Scientist: The target is Nuclear RNA export factor 2 from Drosophila melanogaster, as a fusion with Panoramix, and the binder is a nanobody.

Target sequence: SQAEEDSLDVKDHKLLLFQEVTGLISTWVTSIVEEADWDFERALKLFIQKNADHEIPDLAFAKLGSHMNTVNLSKADKRSLAVARAELVLEQIQQKAN

Starting nanobody: QVQLVESGGGLVQAEGSLRLSCLVSGDISDDYFLGWYRQAPGKQREFVARITSDDGTDYADSVRGRFTISKDNSKKTLYLQMGSLQPEDTAVYYCRLLERDSYWGQGTQVTVSS

Co-folded model of the target and the binder:
């Protein structure tokens, strides 16, 4: 399975990278990445779906800006930026697969 | 800067128990990933357990059911309770704060004799 092929350092990297893209606090990052069975593309799709389904509270986006020098954005603006970034990364992954 | 100091390692007989501690000092955020890793002689360092600030936990399959990760926020201390220890658990155990510039402790030796 995919989990058996990943080294434990690769899983740590996936957590940090997913948090960097989405700005989600660690509990939400872990929950989504685990549900996606540590598949980074699936995790991004799941994040977008959960956000569209109103499953992610505004407070979950508290890590956006800690790594990106984000200005004083509102919580709604942080959510919108996180979704836009996730969509861009997903497009890049899908383009590279073509 | 963040410093991590492990303690609690030592020599223990097979089937015994041991509790490791990791004191976290410095200015860290309220939201984090903390973990235990180990490295046996001649092997690559491997993941043992991870905990989030909200107490979400994950374990390597080889230790699930035998080891318990926990923390005490007031003491800024991460713990690893190790039970049913076997010789293959012999390793240097490290704690780690997962960030872009991850922080590692110096490690504590655990030796399990048969």
């Amino acid at each position: 399975s995919q989990a058996e092929e990943d080294s434990l350092d690769v899983k740590d990297h996936k957590l940090l990278l997913f948090q960097e893209v989405t700005g989600l606090i660690s509990t939400w990052v872990t929950s989504i990445v685990e549900e996606a069975d540590w598949d980074f593309e699936r995790a991004l799709k799941l994040f977008i779906q959960k956000n569209a389904d109103h499953e992610i509270p505004d407070l979950a986006f508290a890590k956006l800006g800690s790594h990106m020098n984000t200005v004083n954005l509102s919580k709604a603006d942080k959510r919108s930026l996180a979704v836009a970034r996730a969509e861009l990364v997903l497009e890049q992954i899908q383009q590279k697969a073509n | 800067q963040v410093q991590l100091v492990e303690s609690g390692g030592g020599l223990v007989q097979a089937e015994g128990s041991l509790r490791l501690s990791c004191l976290v000092s410095g200015d860290i955020s309220d939201d984090y990933f903390l973990g235990w890793y180990r490295q046996a002689p001649g092997k690559q360092r491997e993941f043992v357990a991870r905990i989030t600030s909200d107490d979400g936990t994950d374990y390597a399959d080889s230790v699930r059911g035998r080891f318990t990760i926990s923390k005490d926020n007031s003491k800024k201390t991460l713990y690893l309770q190790m039970g049913s220890l076997q010789p293959e658990d012999t390793a240097v155990y490290y704690c780690r704060l997962l960030e872009r510039d991850s922080y590692w402790g110096q490690g504590t030796q655990v030796t399990v004799s048969s």

Where does the nanobody sit?

Colleague: On a mostly helical surface that includes the target's D12, L15, L16, Q19, S26, T27 and V29, with I25 and K63 in loops. Numbering runs sequentially along each chain, without an antibody scheme. Every structure and binding effect here is computed rather than measured. Each candidate is compared with the template, meaning the best design so far.

Scientist: The binder's E99, in CDR3, only grazes target L16. What does E99->G do to binding?

Colleague: It is predicted to weaken binding greatly, and no reliable pose emerges. So faint a contact doesn't explain that. Glycine frees the backbone, so it may loosen the loop that presents neighbouring binder residues.

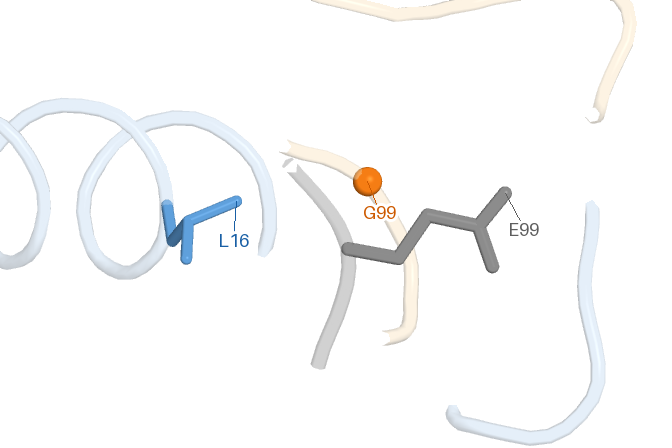
E99->G near target L16, with the old side chain in gray, the new one in orange and target residues in blue. Dashes in these pictures mark polar contacts in a single prediction; a bond that most other predictions lack is treated as absent in the text.

Scientist: Judge F33->H with E99->I. F33, in the binder's CDR1, rests against target L15, S26 and V29, while E99 skims L16. Does binding drop?

Colleague: Yes, predicted binding drops sharply, with no dependable placement. Histidine is smaller and more polar than phenylalanine and may cover that greasy patch poorly, though either change could be responsible.

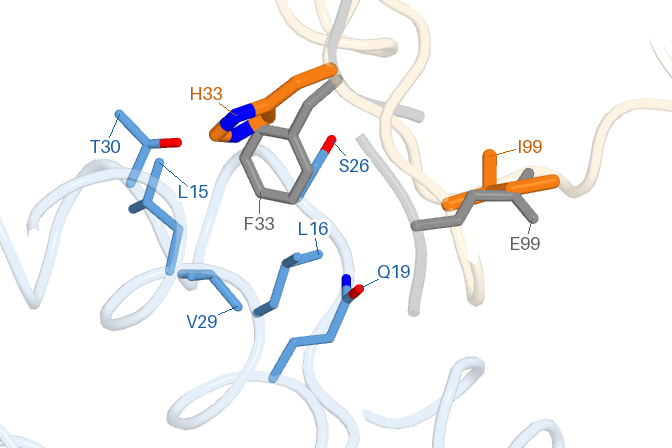
F33->H and E99->I overlaid on the template's pose, near target L15, L16, S26 and V29.

Scientist: Those same residues, one lying on target L15, S26 and V29 and one brushing L16, can both become tyrosine. Is F33->Y with E99->Y favourable?

Colleague: No, it is computed to be very unfavourable, and the pose is uncertain. The added hydroxyl at 33 may lack a partner, or a ring at 99 may disturb CDR3.

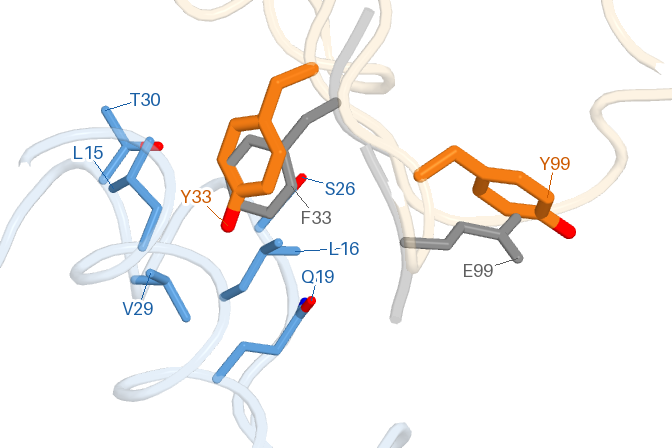
F33->Y and E99->Y near target L15, L16, Q19 and V29.

Scientist: Binder D31, in CDR1, hydrogen-bonds to target Q19 and to both side chain and backbone of S26. It nestles against I25, S26 and K63, and its own backbone bonds to K63. D58, in CDR2, lies near the like charge of target E34. Could D31->V with D58->V boost binding?

Colleague: No, expected binding falls steeply, without a credible pose. Valine's side chain cannot make hydrogen bonds, so losing D31's network plausibly outweighs any relief from repulsion at 58.

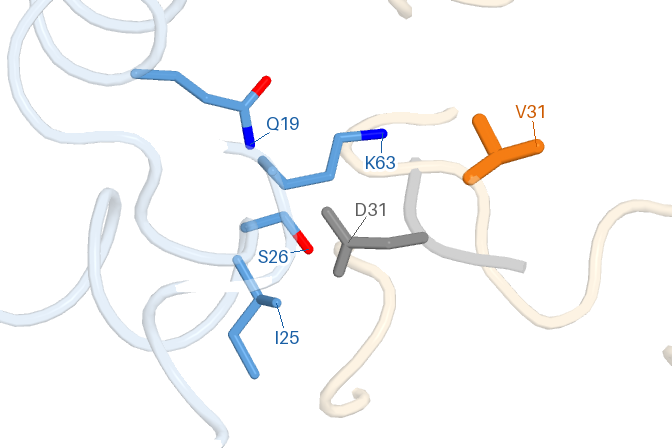
D31->V overlaid on the template's pose, among target Q19, I25, S26 and K63.

Scientist: R50, in the binder's CDR2, forms a salt bridge with target D12 and leans on L15. With R50->W, plus E99->F at the edge of L16, does the binder become less sticky?

Colleague: Yes, far less in the prediction, which finds no convincing arrangement. Tryptophan offers bulk but no positive charge for D12. That is a likely cause, although the phenylalanine may contribute.

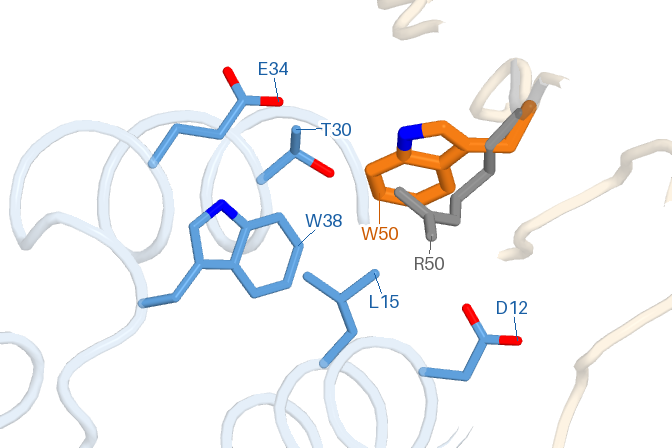
R50->W overlaid on the template's pose, near target D12, L15 and W38.

Scientist: What do D31->T and L98->Y do together? D31 holds its network around target Q19 and S26, and L98, in CDR3, presses against target D12.

Colleague: They are predicted to weaken binding severely and leave the pose unresolved. Threonine can hydrogen-bond, but it lacks aspartate's charge and two accepting oxygens. Tyrosine might also crowd the area around D12.

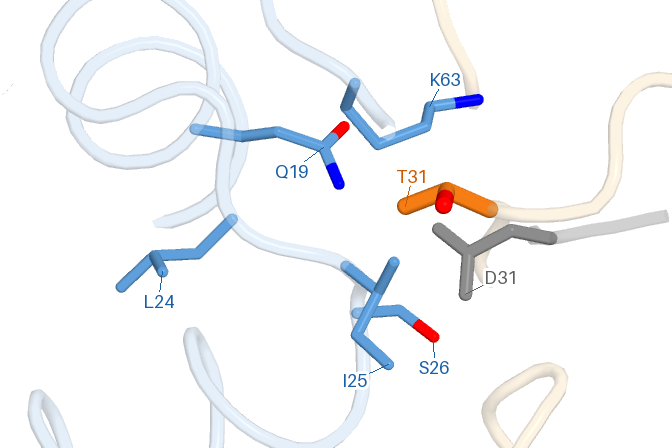
D31->T overlaid on the template's pose, near target Q19, I25, S26 and K63.

Scientist: Binder Y32, in CDR1, bonds to target S26 through its backbone. Does binding drop with Y32->F?

Colleague: No, modelled binding holds about steady, and the template stays. F32 makes only glancing contact with S26, while binder L98 picks up contact with target L16. The tyrosine hydroxyl seems dispensable, which fits its having no direct target partner.

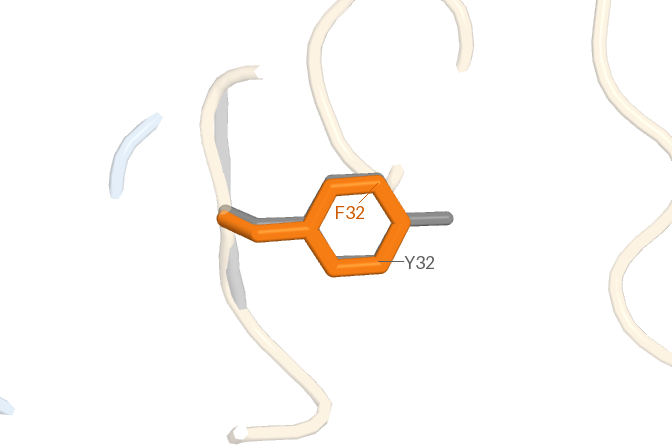
Y32->F, with no target residue close enough to be drawn.

Scientist: Is D31->T with F33->Y a favourable pairing? It alters both the polar network around target S26 and the ring on L15 and V29.

Colleague: No, the prediction is strongly unfavourable, with no trustworthy pose. Both changes have appeared in other poor candidates, but never alone. Disturbing two neighbouring CDR1 contacts may simply remove too much support.

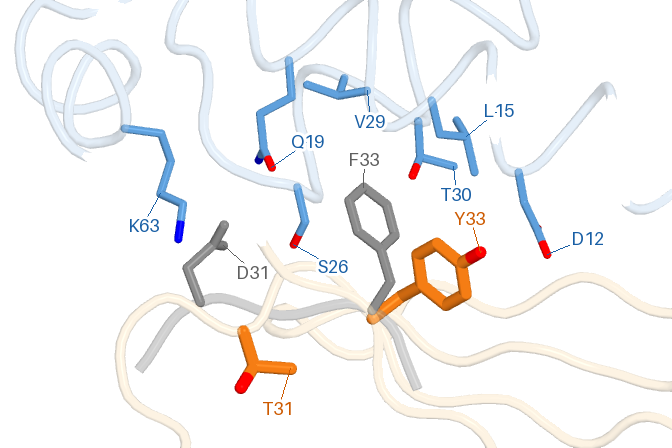
D31->T and F33->Y overlaid on the template's pose, near target L15, Q19, S26, V29 and K63.

Scientist: Binder F33 covers target L15, S26 and V29, while G56, in CDR2, has no lasting contact. Could F33->W with G56->K boost binding?

Colleague: Yes, predicted binding rises greatly, and this becomes the template. W33 keeps the old contacts, reaches target Q19 and hydrogen-bonds to T30. K56 lies along target T27, T30 and S31 and forms a salt bridge with E34. Binder L98 gains target L16, while binder S29 loses a hydrogen bond to K63.

Tryptophan probably suits this patch because it combines a broad hydrophobic face with a hydrogen-bond donor, and lysine fills unused space near an acid. Their shares of the gain can't be separated.

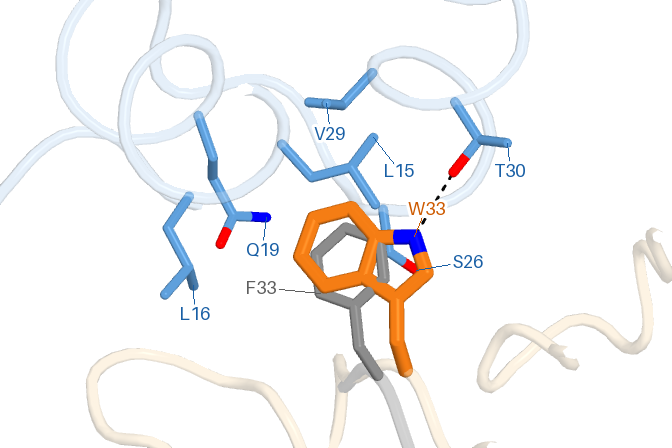
F33->W against target L15, Q19, S26, V29 and T30.

Scientist: In this template, CDR2's T52 touches target S26 and hydrogen-bonds to T27, and K56 spans T27, T30, S31 and E34. With T52->N and K56->T, is the binder less sticky?

Colleague: Yes, it is computed to be much less sticky. N52 bonds to S26 and T27, and binder D54 bonds to T27, but T56 keeps no stable contact. Binder Y32 loses its backbone bond to S26, and binder R96 its packing against D12. The new hydrogen bonds apparently cannot make up for those losses and the missing lysine.

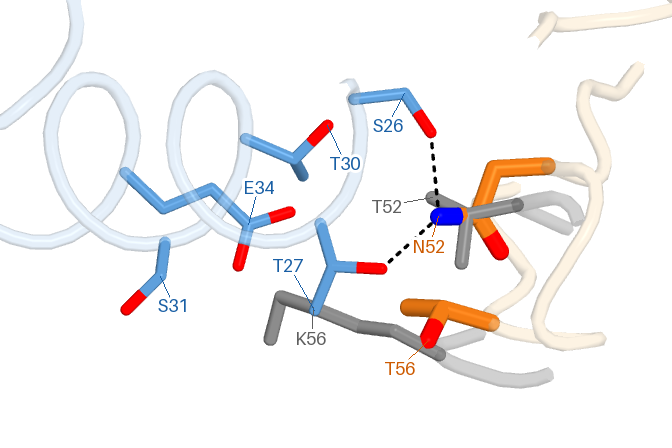
T52->N and K56->T near target S26, T27, T30, S31 and E34.

Scientist: Binder R50 pairs with target D12 and touches L15, and L98 now rests on D12 and L16. What do R50->S and L98->M do?

Colleague: Expected binding weakens drastically, and no pose can be trusted. Methionine is a fairly mild replacement for leucine, so suspicion falls on serine, which is short and uncharged. The pair doesn't prove that, though.

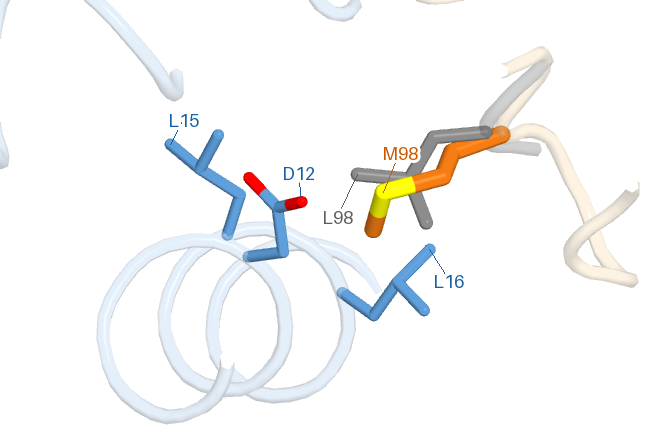
L98->M overlaid on the template's pose, near target D12, L15 and L16.

Scientist: Judge D31->E with L98->E. D31 bonds to target Q19 and S26, and L98 sits against D12 and L16. Does binding drop?

Colleague: Yes, a long way in the model, which yields no firm pose. Glutamate at 31 keeps the charge but may overshoot its partners. At 98 it would put an acid beside the acidic D12 and give up hydrophobic contact with L16.

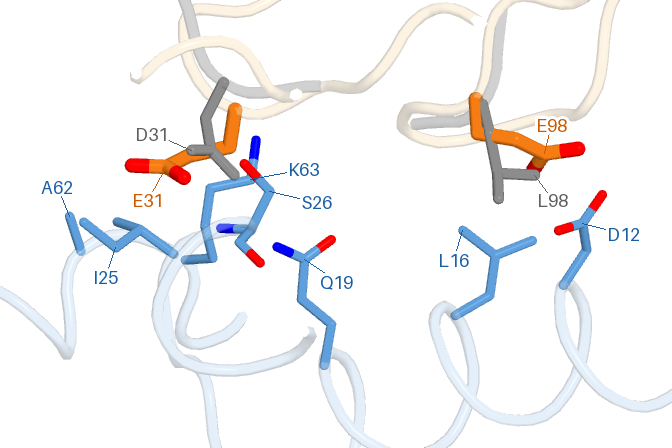
D31->E and L98->E overlaid on the template's pose, near target D12, L16, Q19, S26 and K63.

Scientist: Binder E99 still only brushes target L16. Is E99->T favourable?

Colleague: Yes, it is predicted to be favourable, and it joins the template. T99 touches L16 just as lightly, so direct contact doesn't explain the gain. Elsewhere, binder T52 settles against target T27, and binder R100 regains the salt bridge to E20 that it had at the start. A small branched residue may steady CDR3 where glycine could not.

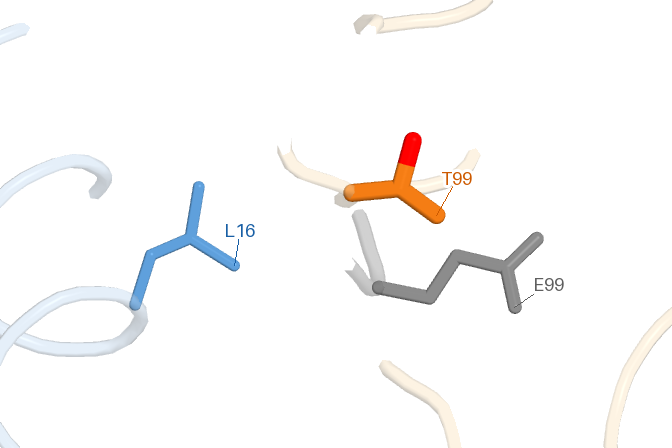
E99->T beside target L16.

Scientist: Binder D58 remains close to the like-charged target E34, and R100, in CDR3, has that salt bridge to E20. Could D58->S with R100->I boost binding?

Colleague: Yes, computed binding improves, and both changes enter the template. S58 hydrogen-bonds to E34, while I100 gives up the salt bridge and just skims L16. Turning a repulsion into a hydrogen bond is the likelier benefit, though neither change appears alone. The E20 bridge seems expendable.

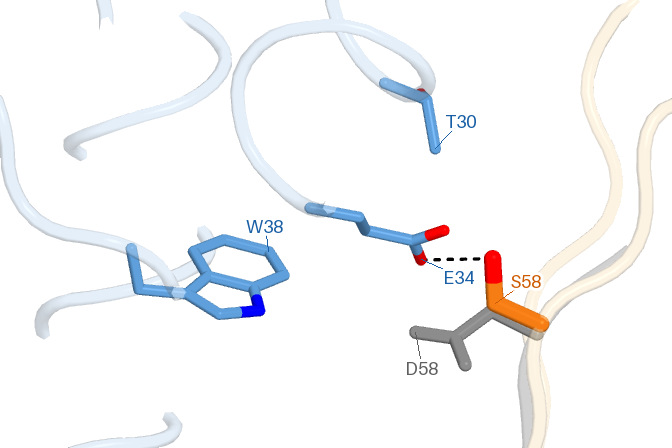
D58->S near target T30, E34 and W38.

Scientist: With R50->I alone, replacing the arginine that pairs with target D12 and leans on L15, does the binder become less sticky?

Colleague: Yes, it is expected to be far less sticky, with no settled pose. Here the loss belongs to position 50. Isoleucine could suit L15, but like tryptophan and serine it cannot form a salt bridge, which suggests that the charge pairing with D12 matters.

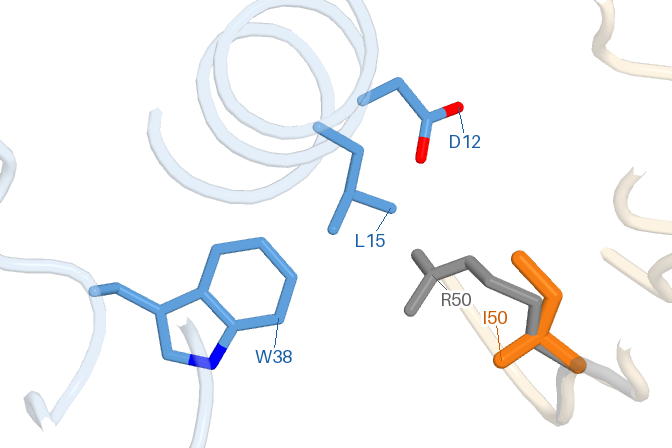
R50->I overlaid on the template's pose, near target D12, L15 and W38.

Scientist: Binder D31 keeps its bonds to target Q19 and S26, and K56 lies along T27, T30 and S31, now without its bridge to E34. What do D31->G and K56->P do?

Colleague: They weaken predicted binding heavily, leaving no clear placement. Glycine removes the whole bonding side chain, and proline loses lysine's reach and may distort CDR2. Either could be enough.

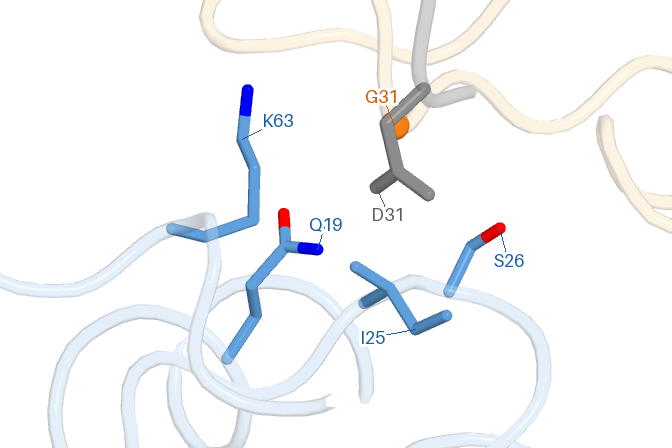
D31->G overlaid on the template's pose, near target Q19, I25, S26 and K63.

Scientist: Binder T52 fits against target S26 and T27, bonding to the latter, and T99 grazes L16. Does binding drop with T52->Q and T99->F?

Colleague: Yes, modelled binding drops steeply. Q52 touches and bonds to target T30 instead, and F99 only brushes L16, Q19 and K63. Binder D54 gains contact with T27, but K56 loses T27 and T30, and Y32 loses its backbone bond to S26. The longer glutamine may displace the lysine, though F99 could share the blame.

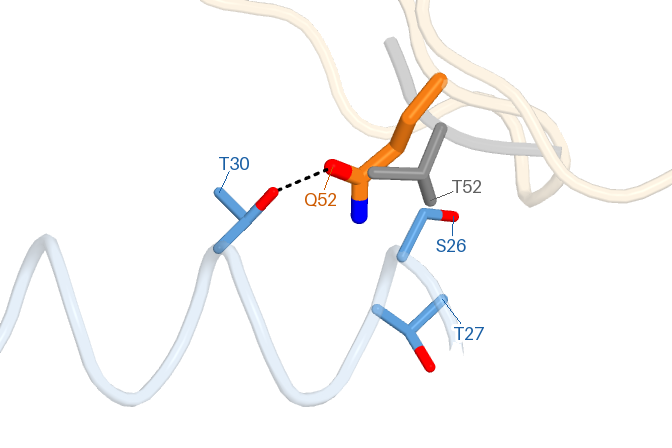
T52->Q near target S26, T27 and T30.

Scientist: Binder D31 sits among target Q19, I25, S26 and K63, and S58 bonds to E34. Is D31->W with S58->T favourable?

Colleague: No, it is predicted to be highly unfavourable, with no reliable pose. Threonine retains a hydroxyl, so the stronger suspect is tryptophan, a bulky ring where a compact acid made several hydrogen bonds.

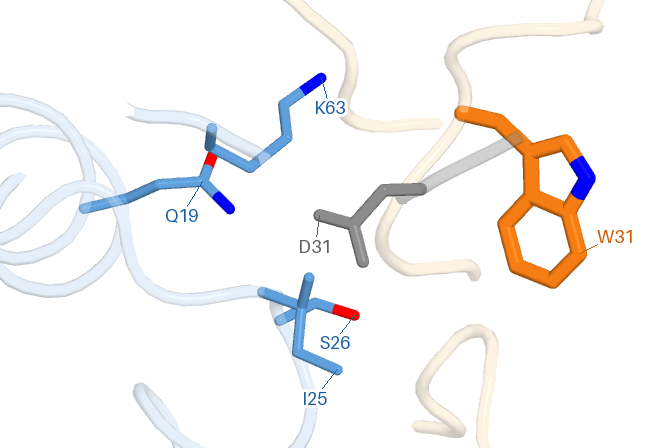
D31->W overlaid on the template's pose, near target Q19, I25, S26 and K63.

Scientist: Which design comes out best overall?

Colleague: The template carrying F33->W, G56->K, D58->S, E99->T and R100->I. Its predicted binding is far better than the starting design's, and its interface is modelled with confidence.

Its sequence is: QVQLVESGGGLVQAEGSLRLSCLVSGDISDDYWLGWYRQAPGKQREFVARITSDDKTSYADSVRGRFTISKDNSKKTLYLQMGSLQPEDTAVYYCRLLTIDSYWGQGTQVTVSS

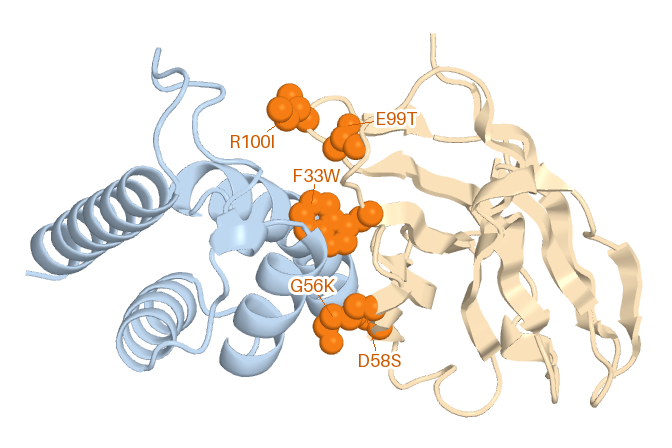
The whole final complex, with the target pale blue, the binder pale orange and side chains that differ from the start as orange spheres.

Scientist: What does this target want from a binder?

Colleague: The predictions favour a positive, hydrogen-bonding surround for target D12, supplied by binder R50, R96 and framework Y37, with L98 covering D12 and L16. Around target Q19 and S26, they favour a short acid at binder position 31, supported by Y32's backbone and S53. Every candidate replacing D31 fares much worse, although each carries a second change.

Over target L15 and V29, they favour tryptophan at 33, which also bonds to T30. Along the target helix from T27 to E34, the preferred binder residues are a compact threonine at 52, a long lysine at 56 and a small, neutral hydrogen-bond donor at 58. Position 99 does well with threonine, while 32 tolerates phenylalanine and 100 can do without arginine.

The predictions argue against removing R50 or putting glycine at 99. Less directly, they discourage replacing D31, lengthening 52, shortening 56 and placing acids beside the target's D12 or E34.